# Mutating a helical minibinder against ClpS

The target is ClpS, the ATP-dependent Clp protease adapter protein: MNGSSNSGSPGGGQTGDDDGTGFDLATETRIKTKKPSLYRVLLLNDDYTPMEFVVFILERFFNRSREQATRIMLHVHQKGVGLCGVYTYEVAETKVAQVLDLARRHEHPLQCVMEKED

The starting design is an 81-residue minibinder: NKRRRIRRIIRRIRRRLKSLIEEIENADPKELEELLKVLKKTIKELMELLKLGPTKEEIKEVEDILDKLIDAKEEVEKELQ

Folding the sequences together gives this model.
């Protein structure tokens, strides 16, 4: 049933060929409640980026309605930082890159960062 | 006078928000439908005010009011489901 020399982990939850089966790569894996690591994407306030540009960014890259984008933009303005959304690592990294690329093309100093949620 | 206009709009919307919150508490479903229309219109009006160039202090007031209007709208929408 099992029998991998790497017998420290039962199959489960990783790699699809971890079939258990009768399969030769069985590793003992403990299955627990797993959550993918998530990352917050944040905008930082500055005195030069137009409010309308921030709203546009939030609508275009973060799928926010005009109402929610405006709410977030005002929060950034008032508190210095605001949450755009929460994503897996690679999606968050892509969102940050997209924001920064567009901001620089429009000559705005807008800063966008990501941080691990926890 | 632009500054006077902005303050007048904020004051009117704040009054309306207070009235809307009280009306929502006692509204039947048909009244909630009408209140929802007013909430949506008021939110749009407030967002258009940003084009008039409010001061930094006025923007703080706008954010507070907008948060409450959107929260009220979502509460009414949930109630009407």
């Amino acid at each position: 049933m099992n029998g991998s020399s790497n017998s420290g982990s039962p199959g489960g939850g990783q790699t699809g060929d971890d079939d258990g089966t009768g399969f030769d790569l069985a590793t003992e894996t403990r299955i627990k409640t797993k959550k993918p690591s998530l990352y917050r994407v944040l905008l930082l306030n500055d005195d030069y980026t137009p409010m309308e540009f921030v709203v546009f960014i939030l609508e275009r890259f973060f799928n926010r309605s005009r109402e929610q984008a405006t709410r977030i933009m005002l929060h950034v303005h008032q508190k210095g930082v605001g949450l755009c959304g929460v994503y897996t690592y690679e999606v968050a990294e892509t969102k940050v890159a997209q924001v920064l690329d567009l901001a620089r093309r429009h000559e705005h100093p807008l800063q966008c960062v990501m941080e691990k949620e926890d | 006078n632009k500054r006077r206009r902005i303050r007048r709009i904020i004051r009117r919307i704040r009054r309306r928000l207070k009235s809307l919150i009280e009306e929502i508490e006692n509204a039947d479903p048909k009244e909630l439908e009408e209140l929802l229309k007013v909430l949506k219109k008021t939110i749009k009006e407030l967002m258009e005010l940003l084009k008039l160039g409010p001061t930094k202090e006025e923007i703080k007031e706008v954010e507070d009011i907008l948060d409450k209007l959107i929260d009220a709208k979502e509460e009414v929408e949930k109630e009407l489901q």

The site is a helical surface of ClpS. Arg66, Glu67, Gln68 and Arg71 form its charged and polar part, while Met51, Thr70, Met73 and Leu74 offer packing surface alongside His75, His77 and Gln78. The binder meets it with helices 2 and 3.

All structures here come from models, and the effects on binding are computed from them rather than measured. Each mutant is built on the running best and compared with it.

## K44E and I59L

Binder Lys44, in helix 2, has no steady target contact, while Ile59, in helix 3, rests against ClpS Met51 and His77. The double mutant is predicted to bind much more tightly and becomes the running best.

Leu59 keeps the same partners, and binder Glu44 and Glu48 both form salt bridges with target Arg66. Binder Leu66 picks up target Arg71, while Ile43 and Leu50 lose their packing. An acid near Arg66 makes electrostatic sense, but either mutation could be responsible.

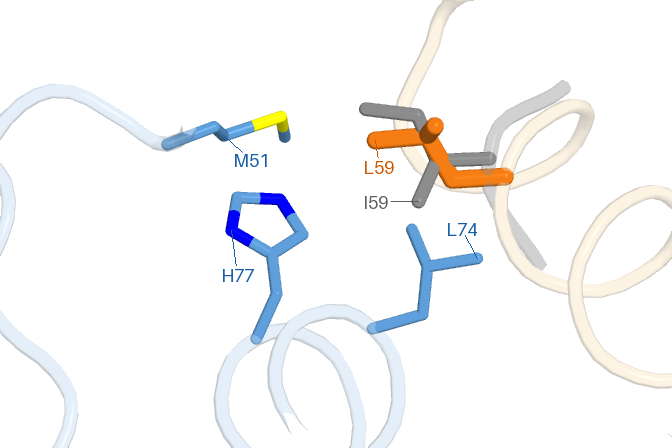
I59L beside target Met51, Leu74 and His77, with the old side chain gray, the new one orange and target residues blue. Dashes in these pictures mark polar contacts in a single prediction; the discussion ignores those that don't recur across predictions.

## I70Y

Binder Ile70, in helix 3, lies against ClpS Glu67 and Arg71. Tyrosine here is a large predicted loss. The mutant cannot be placed reliably on the target, possibly because the ring is too bulky for the space between those long side chains.

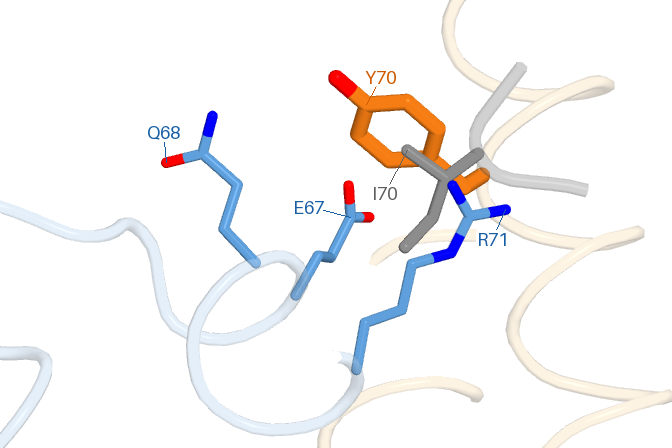
I70Y with target Glu67, Gln68 and Arg71.

## E63D

In helix 3, binder Glu63 contacts target Leu74 and His75 and hydrogen-bonds to the histidine. The mutant is predicted to bind more weakly. Asp63 touches target Leu74 and Gln78 but loses His75, suggesting that an acid shorter by one methylene cannot reach it.

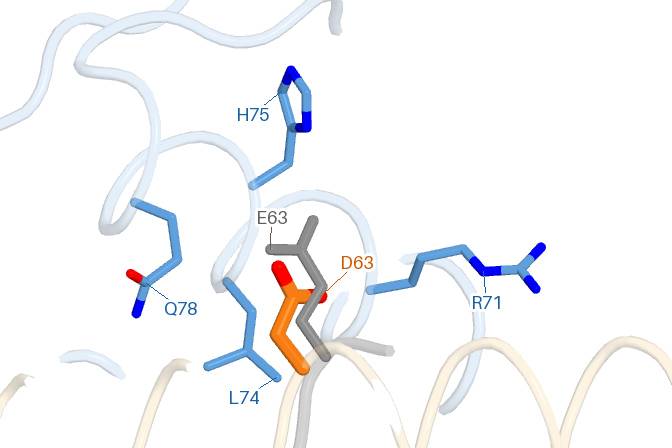
E63D with target Arg71, Leu74, His75 and Gln78.

## L59A

Binder Leu59 sits against target Met51 and His77. Trimming it to alanine gives a much poorer predicted binder. No dependable pose emerges, and a lone methyl group probably leaves this hydrophobic contact unfilled.

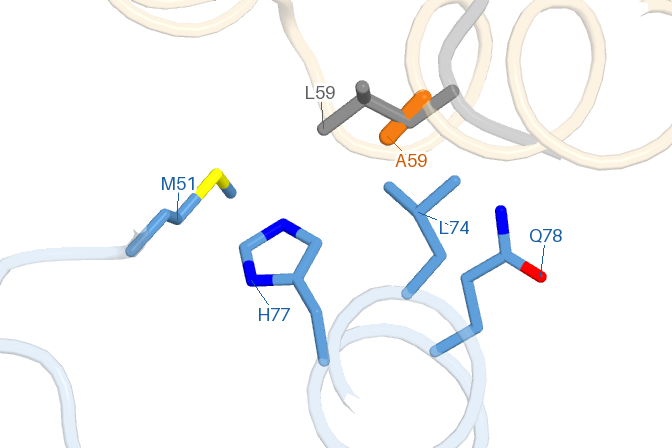
L59A with target Met51, Leu74, His77 and Gln78.

## M47R and E74K

Binder Met47, in helix 2, lies across target Arg66, Glu67 and Thr70, and binder Glu74, in helix 3, hydrogen-bonds to target Gln68. Making both basic is predicted to be damaging.

Arg47 gains a salt bridge to ClpS Glu52 and a hydrogen bond to Thr70, but sits near ClpS Arg66, which loses its bridge to binder Glu48. Lys74 likewise approaches target Arg71. Repulsion at either position could outweigh the new bonds.

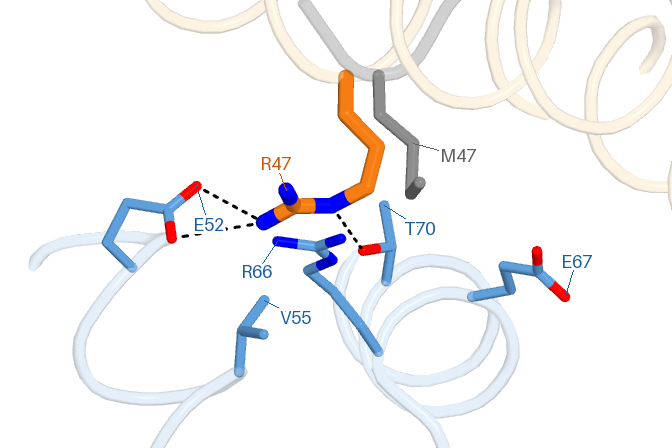
M47R with target Glu52, Val55, Arg66, Glu67 and Thr70.

## L59V

Valine replaces binder Leu59, the neighbor of target Met51 and His77. Binding is predicted to be much weaker, and the pose is uncertain. Valine is hydrophobic but shorter than leucine, so, as with alanine, insufficient reach is a plausible cause.

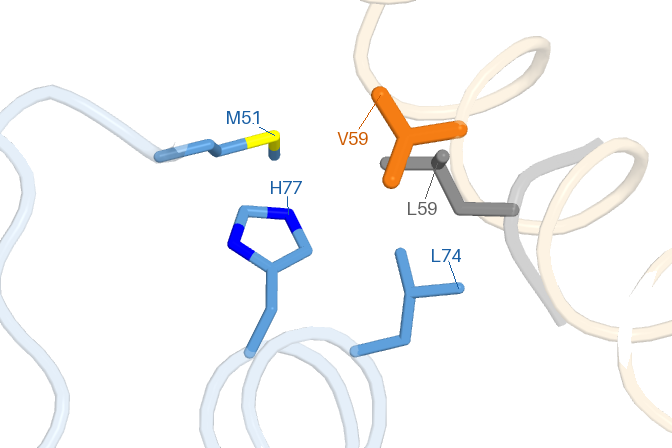
L59V with target Met51, Leu74 and His77.

## M47S

Binder Met47, which spans target Arg66, Glu67 and Thr70, becomes a small, polar serine. The predicted loss is large. Ser47 only grazes target Thr70, and binder Glu48 loses its salt bridge while Asp67 loses its packing. Methionine's long side chain apparently supplies surface that serine cannot.

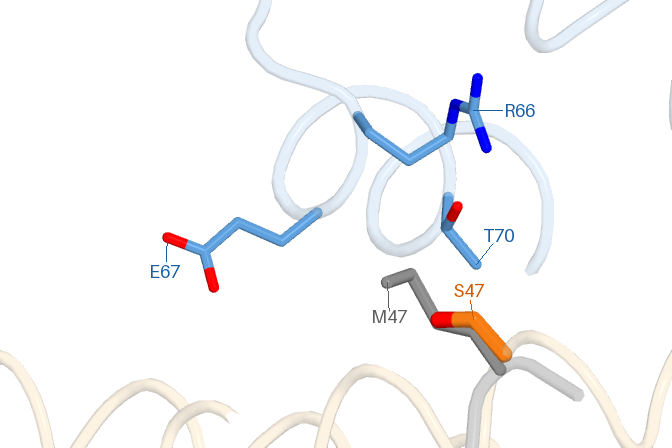
M47S with target Arg66, Glu67 and Thr70.

## K73L

Binder Lys73, in helix 3, forms a salt bridge with ClpS Glu67. Leucine is predicted to be very damaging. It still touches Glu67 but cannot pair with its charge, and the binder shifts, trading several contacts for others. The bridge may help hold the helices in position.

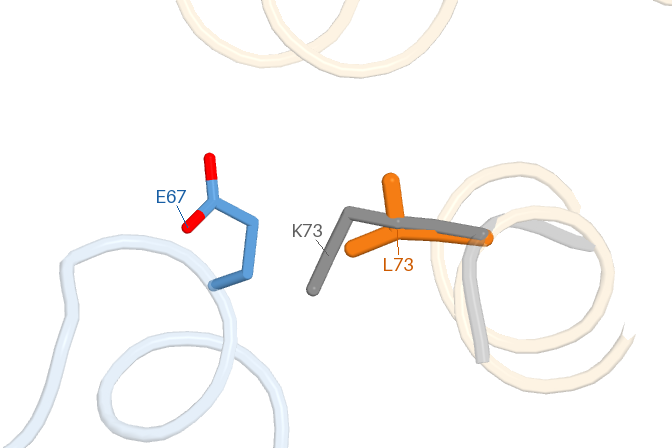
K73L near target Glu67, with the old binder laid onto the new pose.

## L59I and D71E

Binder Leu59, against target Met51 and His77, reverts to isoleucine, and binder Asp71, which pairs with target Arg71 from helix 3, is lengthened. The result is a poorer predicted binder.

Ile59 keeps the same neighbors, and binder Ile43 and Leu50 regain their original packing, but Glu71 finds no steady partner. The lost salt bridge is a likely cost, though the reversion may also contribute.

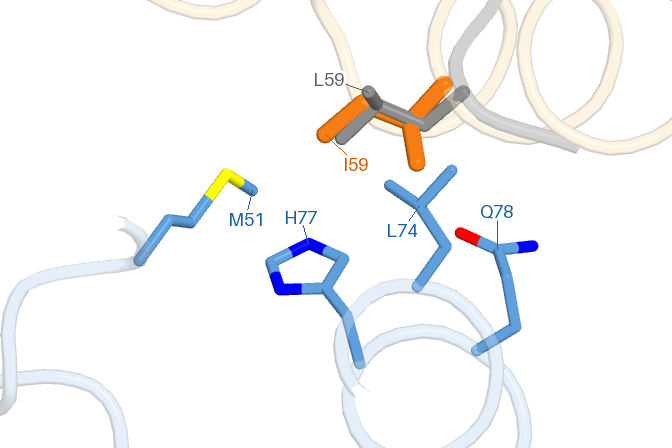
L59I with target Met51, Leu74, His77 and Gln78.

## L50F and D71E

Binder Leu50, in helix 2, only brushes target Thr70, Met73 and Leu74, while binder Asp71 pairs with target Arg71. This mutant is predicted to bind far more weakly. Without a trustworthy pose, crowding by the ring and loss of the salt bridge both remain possible explanations.

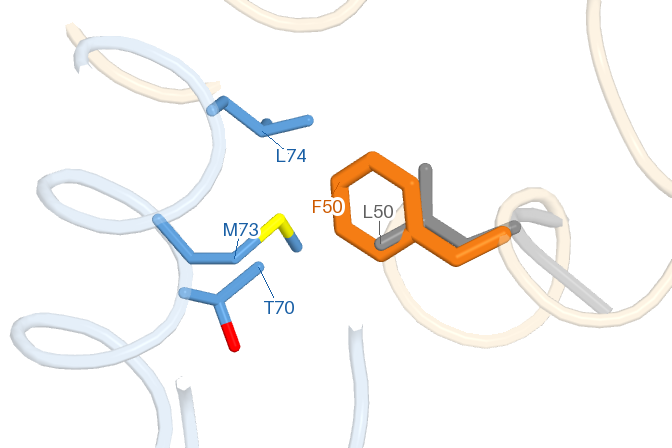
L50F laid onto the earlier design's pose, with target Thr70, Met73 and Leu74.

## K73W

Tryptophan takes the place of binder Lys73, the charge partner of target Glu67. This is another large predicted loss, with no well-defined binding position. As with leucine, the missing positive charge is a likely cause, and bulk may add to it.

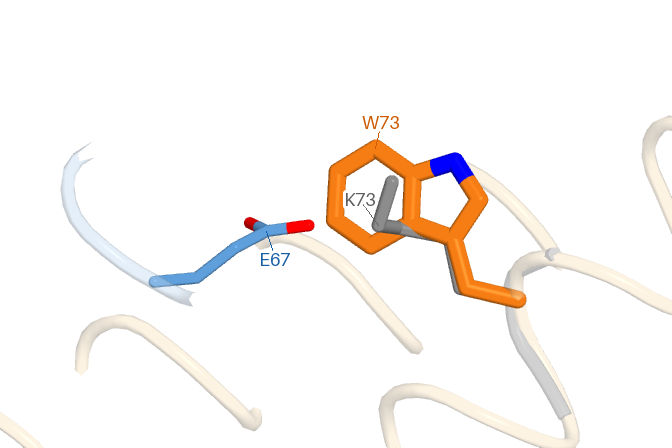
K73W laid onto the earlier design's pose, with target Glu67.

## M47Q and L50I

Binder Met47 covers target Arg66, Glu67 and Thr70, and Leu50, a turn along the helix, skims target Thr70, Met73 and Leu74. Together the mutations are predicted to be damaging.

Gln47 keeps target Arg66 and hydrogen-bonds to Thr70, Ile50 settles against target Leu74, and binder Lys51 comes near the like-charged Arg66. The added contacts seem not to repay the loss of methionine's broader packing.

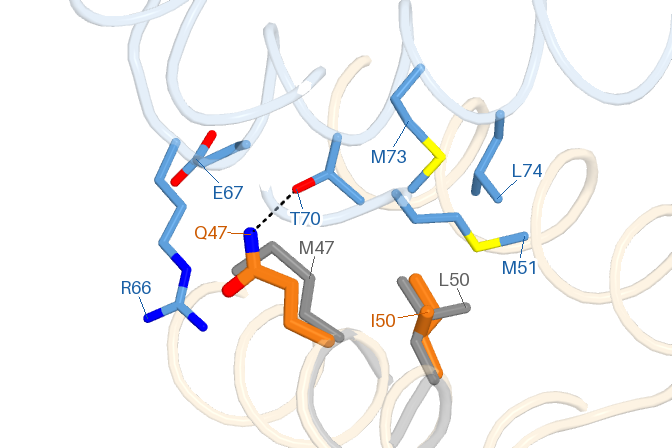
M47Q and L50I with target Met51, Arg66, Glu67, Thr70, Met73 and Leu74.

## M47Q

Here only binder Met47 changes, at its contact with target Arg66, Glu67 and Thr70. The mutant is predicted to bind more weakly, so glutamine has a cost even without L50I. Gln47 rests on Arg66 alone, and binder Glu48 loses its bridge. Similar length seems insufficient when the tip is polar.

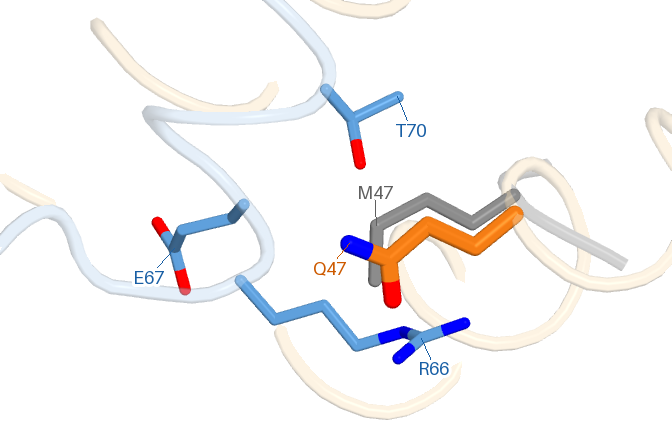
M47Q with target Arg66, Glu67 and Thr70.

## L50W

Binder Leu50, in light contact with target Thr70, Met73 and Leu74, becomes tryptophan. The mutant is a much poorer predicted binder and has no reliable pose. A light contact need not mean spare room, and the indole probably does not fit.

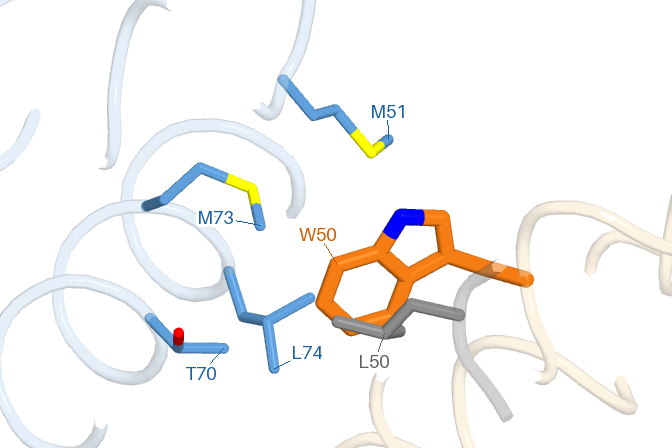
L50W with target Met51, Thr70, Met73 and Leu74.

## K73Q and E74I

Binder Lys73 pairs with target Glu67, and its neighbor Glu74 hydrogen-bonds to target Gln68. Replacing both brings a large predicted loss. The model does not settle on a convincing complex. Glutamine lacks the charge and isoleucine's side chain cannot hydrogen-bond, so either could be at fault.

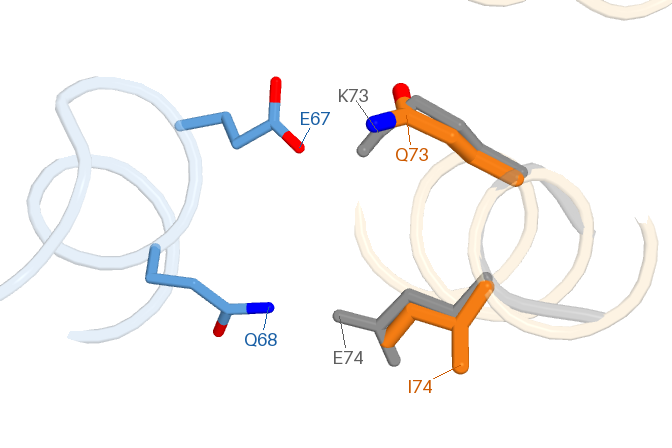
K73Q and E74I laid onto the earlier design's pose, with target Glu67 and Gln68.

## K73R

Arginine replaces binder Lys73 opposite target Glu67. Predicted binding is weaker, though the drop is smaller than with leucine or tryptophan.

The salt bridge survives, but binder Asp67 and Glu74 lose their hydrogen bonds to the target, and binder Lys51 nears target Arg66. Keeping the charge probably limits the damage, while arginine's broader head may disturb its surroundings.

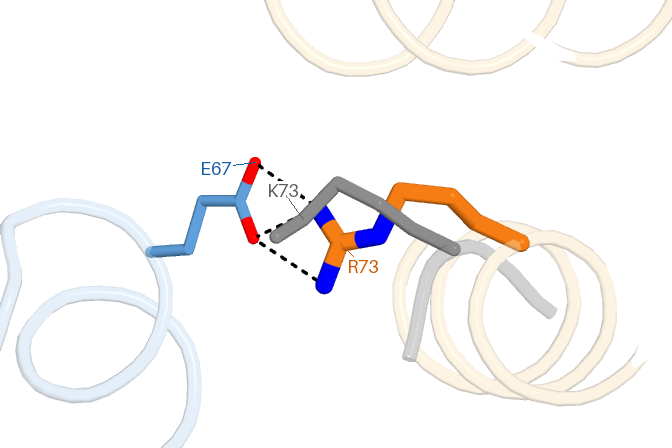
K73R with target Glu67.

## E48D and L50F

In helix 2, binder Glu48 bridges to target Arg66, and Leu50 lightly touches target Thr70, Met73 and Leu74. The combination is predicted to be severely damaging and leaves the pose unresolved. The shorter acid may matter, but every mutant with a ring at position 50 fares similarly, which suggests crowding.

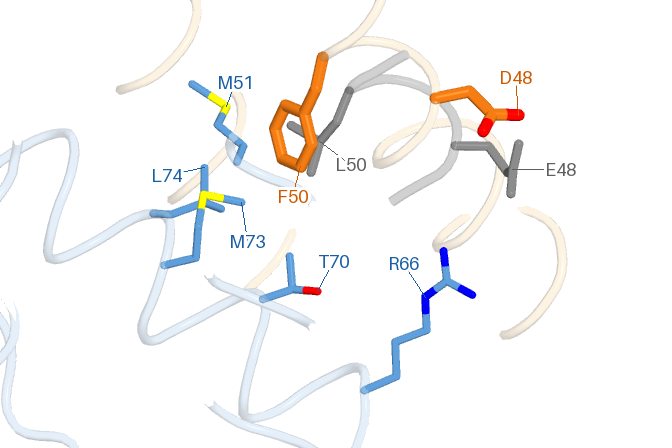
E48D and L50F with target Met51, Arg66, Thr70, Met73 and Leu74.

## K60G

Binder Lys60, in helix 3, makes only glancing contact with target Gln78. Glycine is predicted to be advantageous, and K60G joins the running best.

Gly60 hardly touches Gln78 either, but binder Lys56 now hydrogen-bonds to the backbone of target His77. Glycine usually costs helix stability, but here removing a long side chain may let Lys56, a turn away, reach the target.

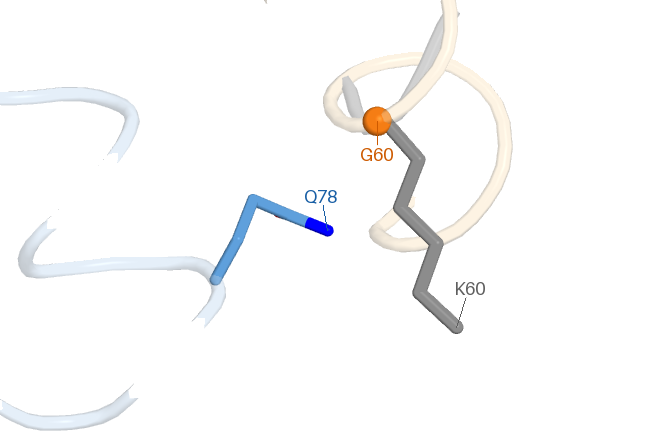
K60G with target Gln78.

## D67G

Binder Asp67, in helix 3, engages target Arg71 through packing, a salt bridge and a backbone hydrogen bond. Glycine gives a predicted gain and is carried forward.

Gly67 scarcely contacts Arg71 and nothing new forms elsewhere, so the contacts do not explain the result.

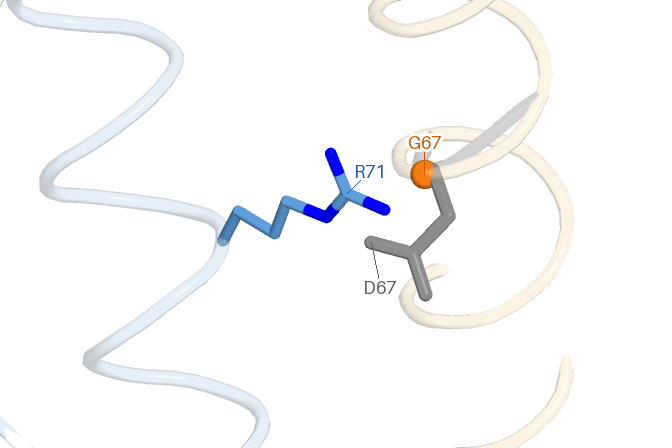
D67G with target Arg71.

## The resulting design and what ClpS wants

The best design overall carries K44E, I59L, K60G and D67G. It is predicted to bind much more tightly than the start, with a confidently modelled interface.

Its sequence is: NKRRRIRRIIRRIRRRLKSLIEEIENADPKELEELLKVLKKTIEELMELLKLGPTKEELGEVEDILGKLIDAKEEVEKELQ

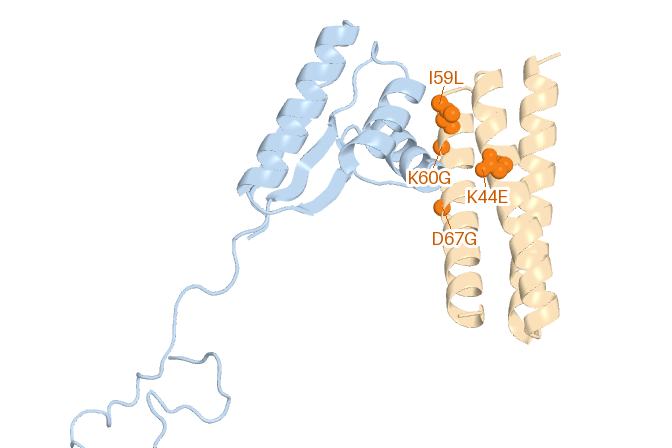
The final complex, with ClpS pale blue, the binder pale orange and side chains that differ from the start as orange spheres.

Helix 3 carries most of the modelled interface. The predictions favor a full-length glutamate at binder position 63 for target His75, a compact isoleucine at 70 against target Glu67 and Arg71, and lysine at 73 to pair with Glu67. Binder Asp71 bridges to target Arg71 and binder Glu74 bonds to target Gln68, though neither is mutated alone. Binder Leu66 lies against target Thr70 and Arg71, and binder Lys56 bonds to target His77 and Gln78, but neither is varied.

On helix 2, the predictions favor Met47, whose long nonpolar side chain covers target Glu67 and Thr70. They also favor binder Glu44 and Leu59 as a pair, although neither retains a steady contact in the final model, and glycine over the original residues at 60 and 67.

They disfavor aromatic rings at binder positions 50 and 70, small side chains at 59, polar or charged replacements at 47, a shorter acid at 63 and loss of the positive charge at 73.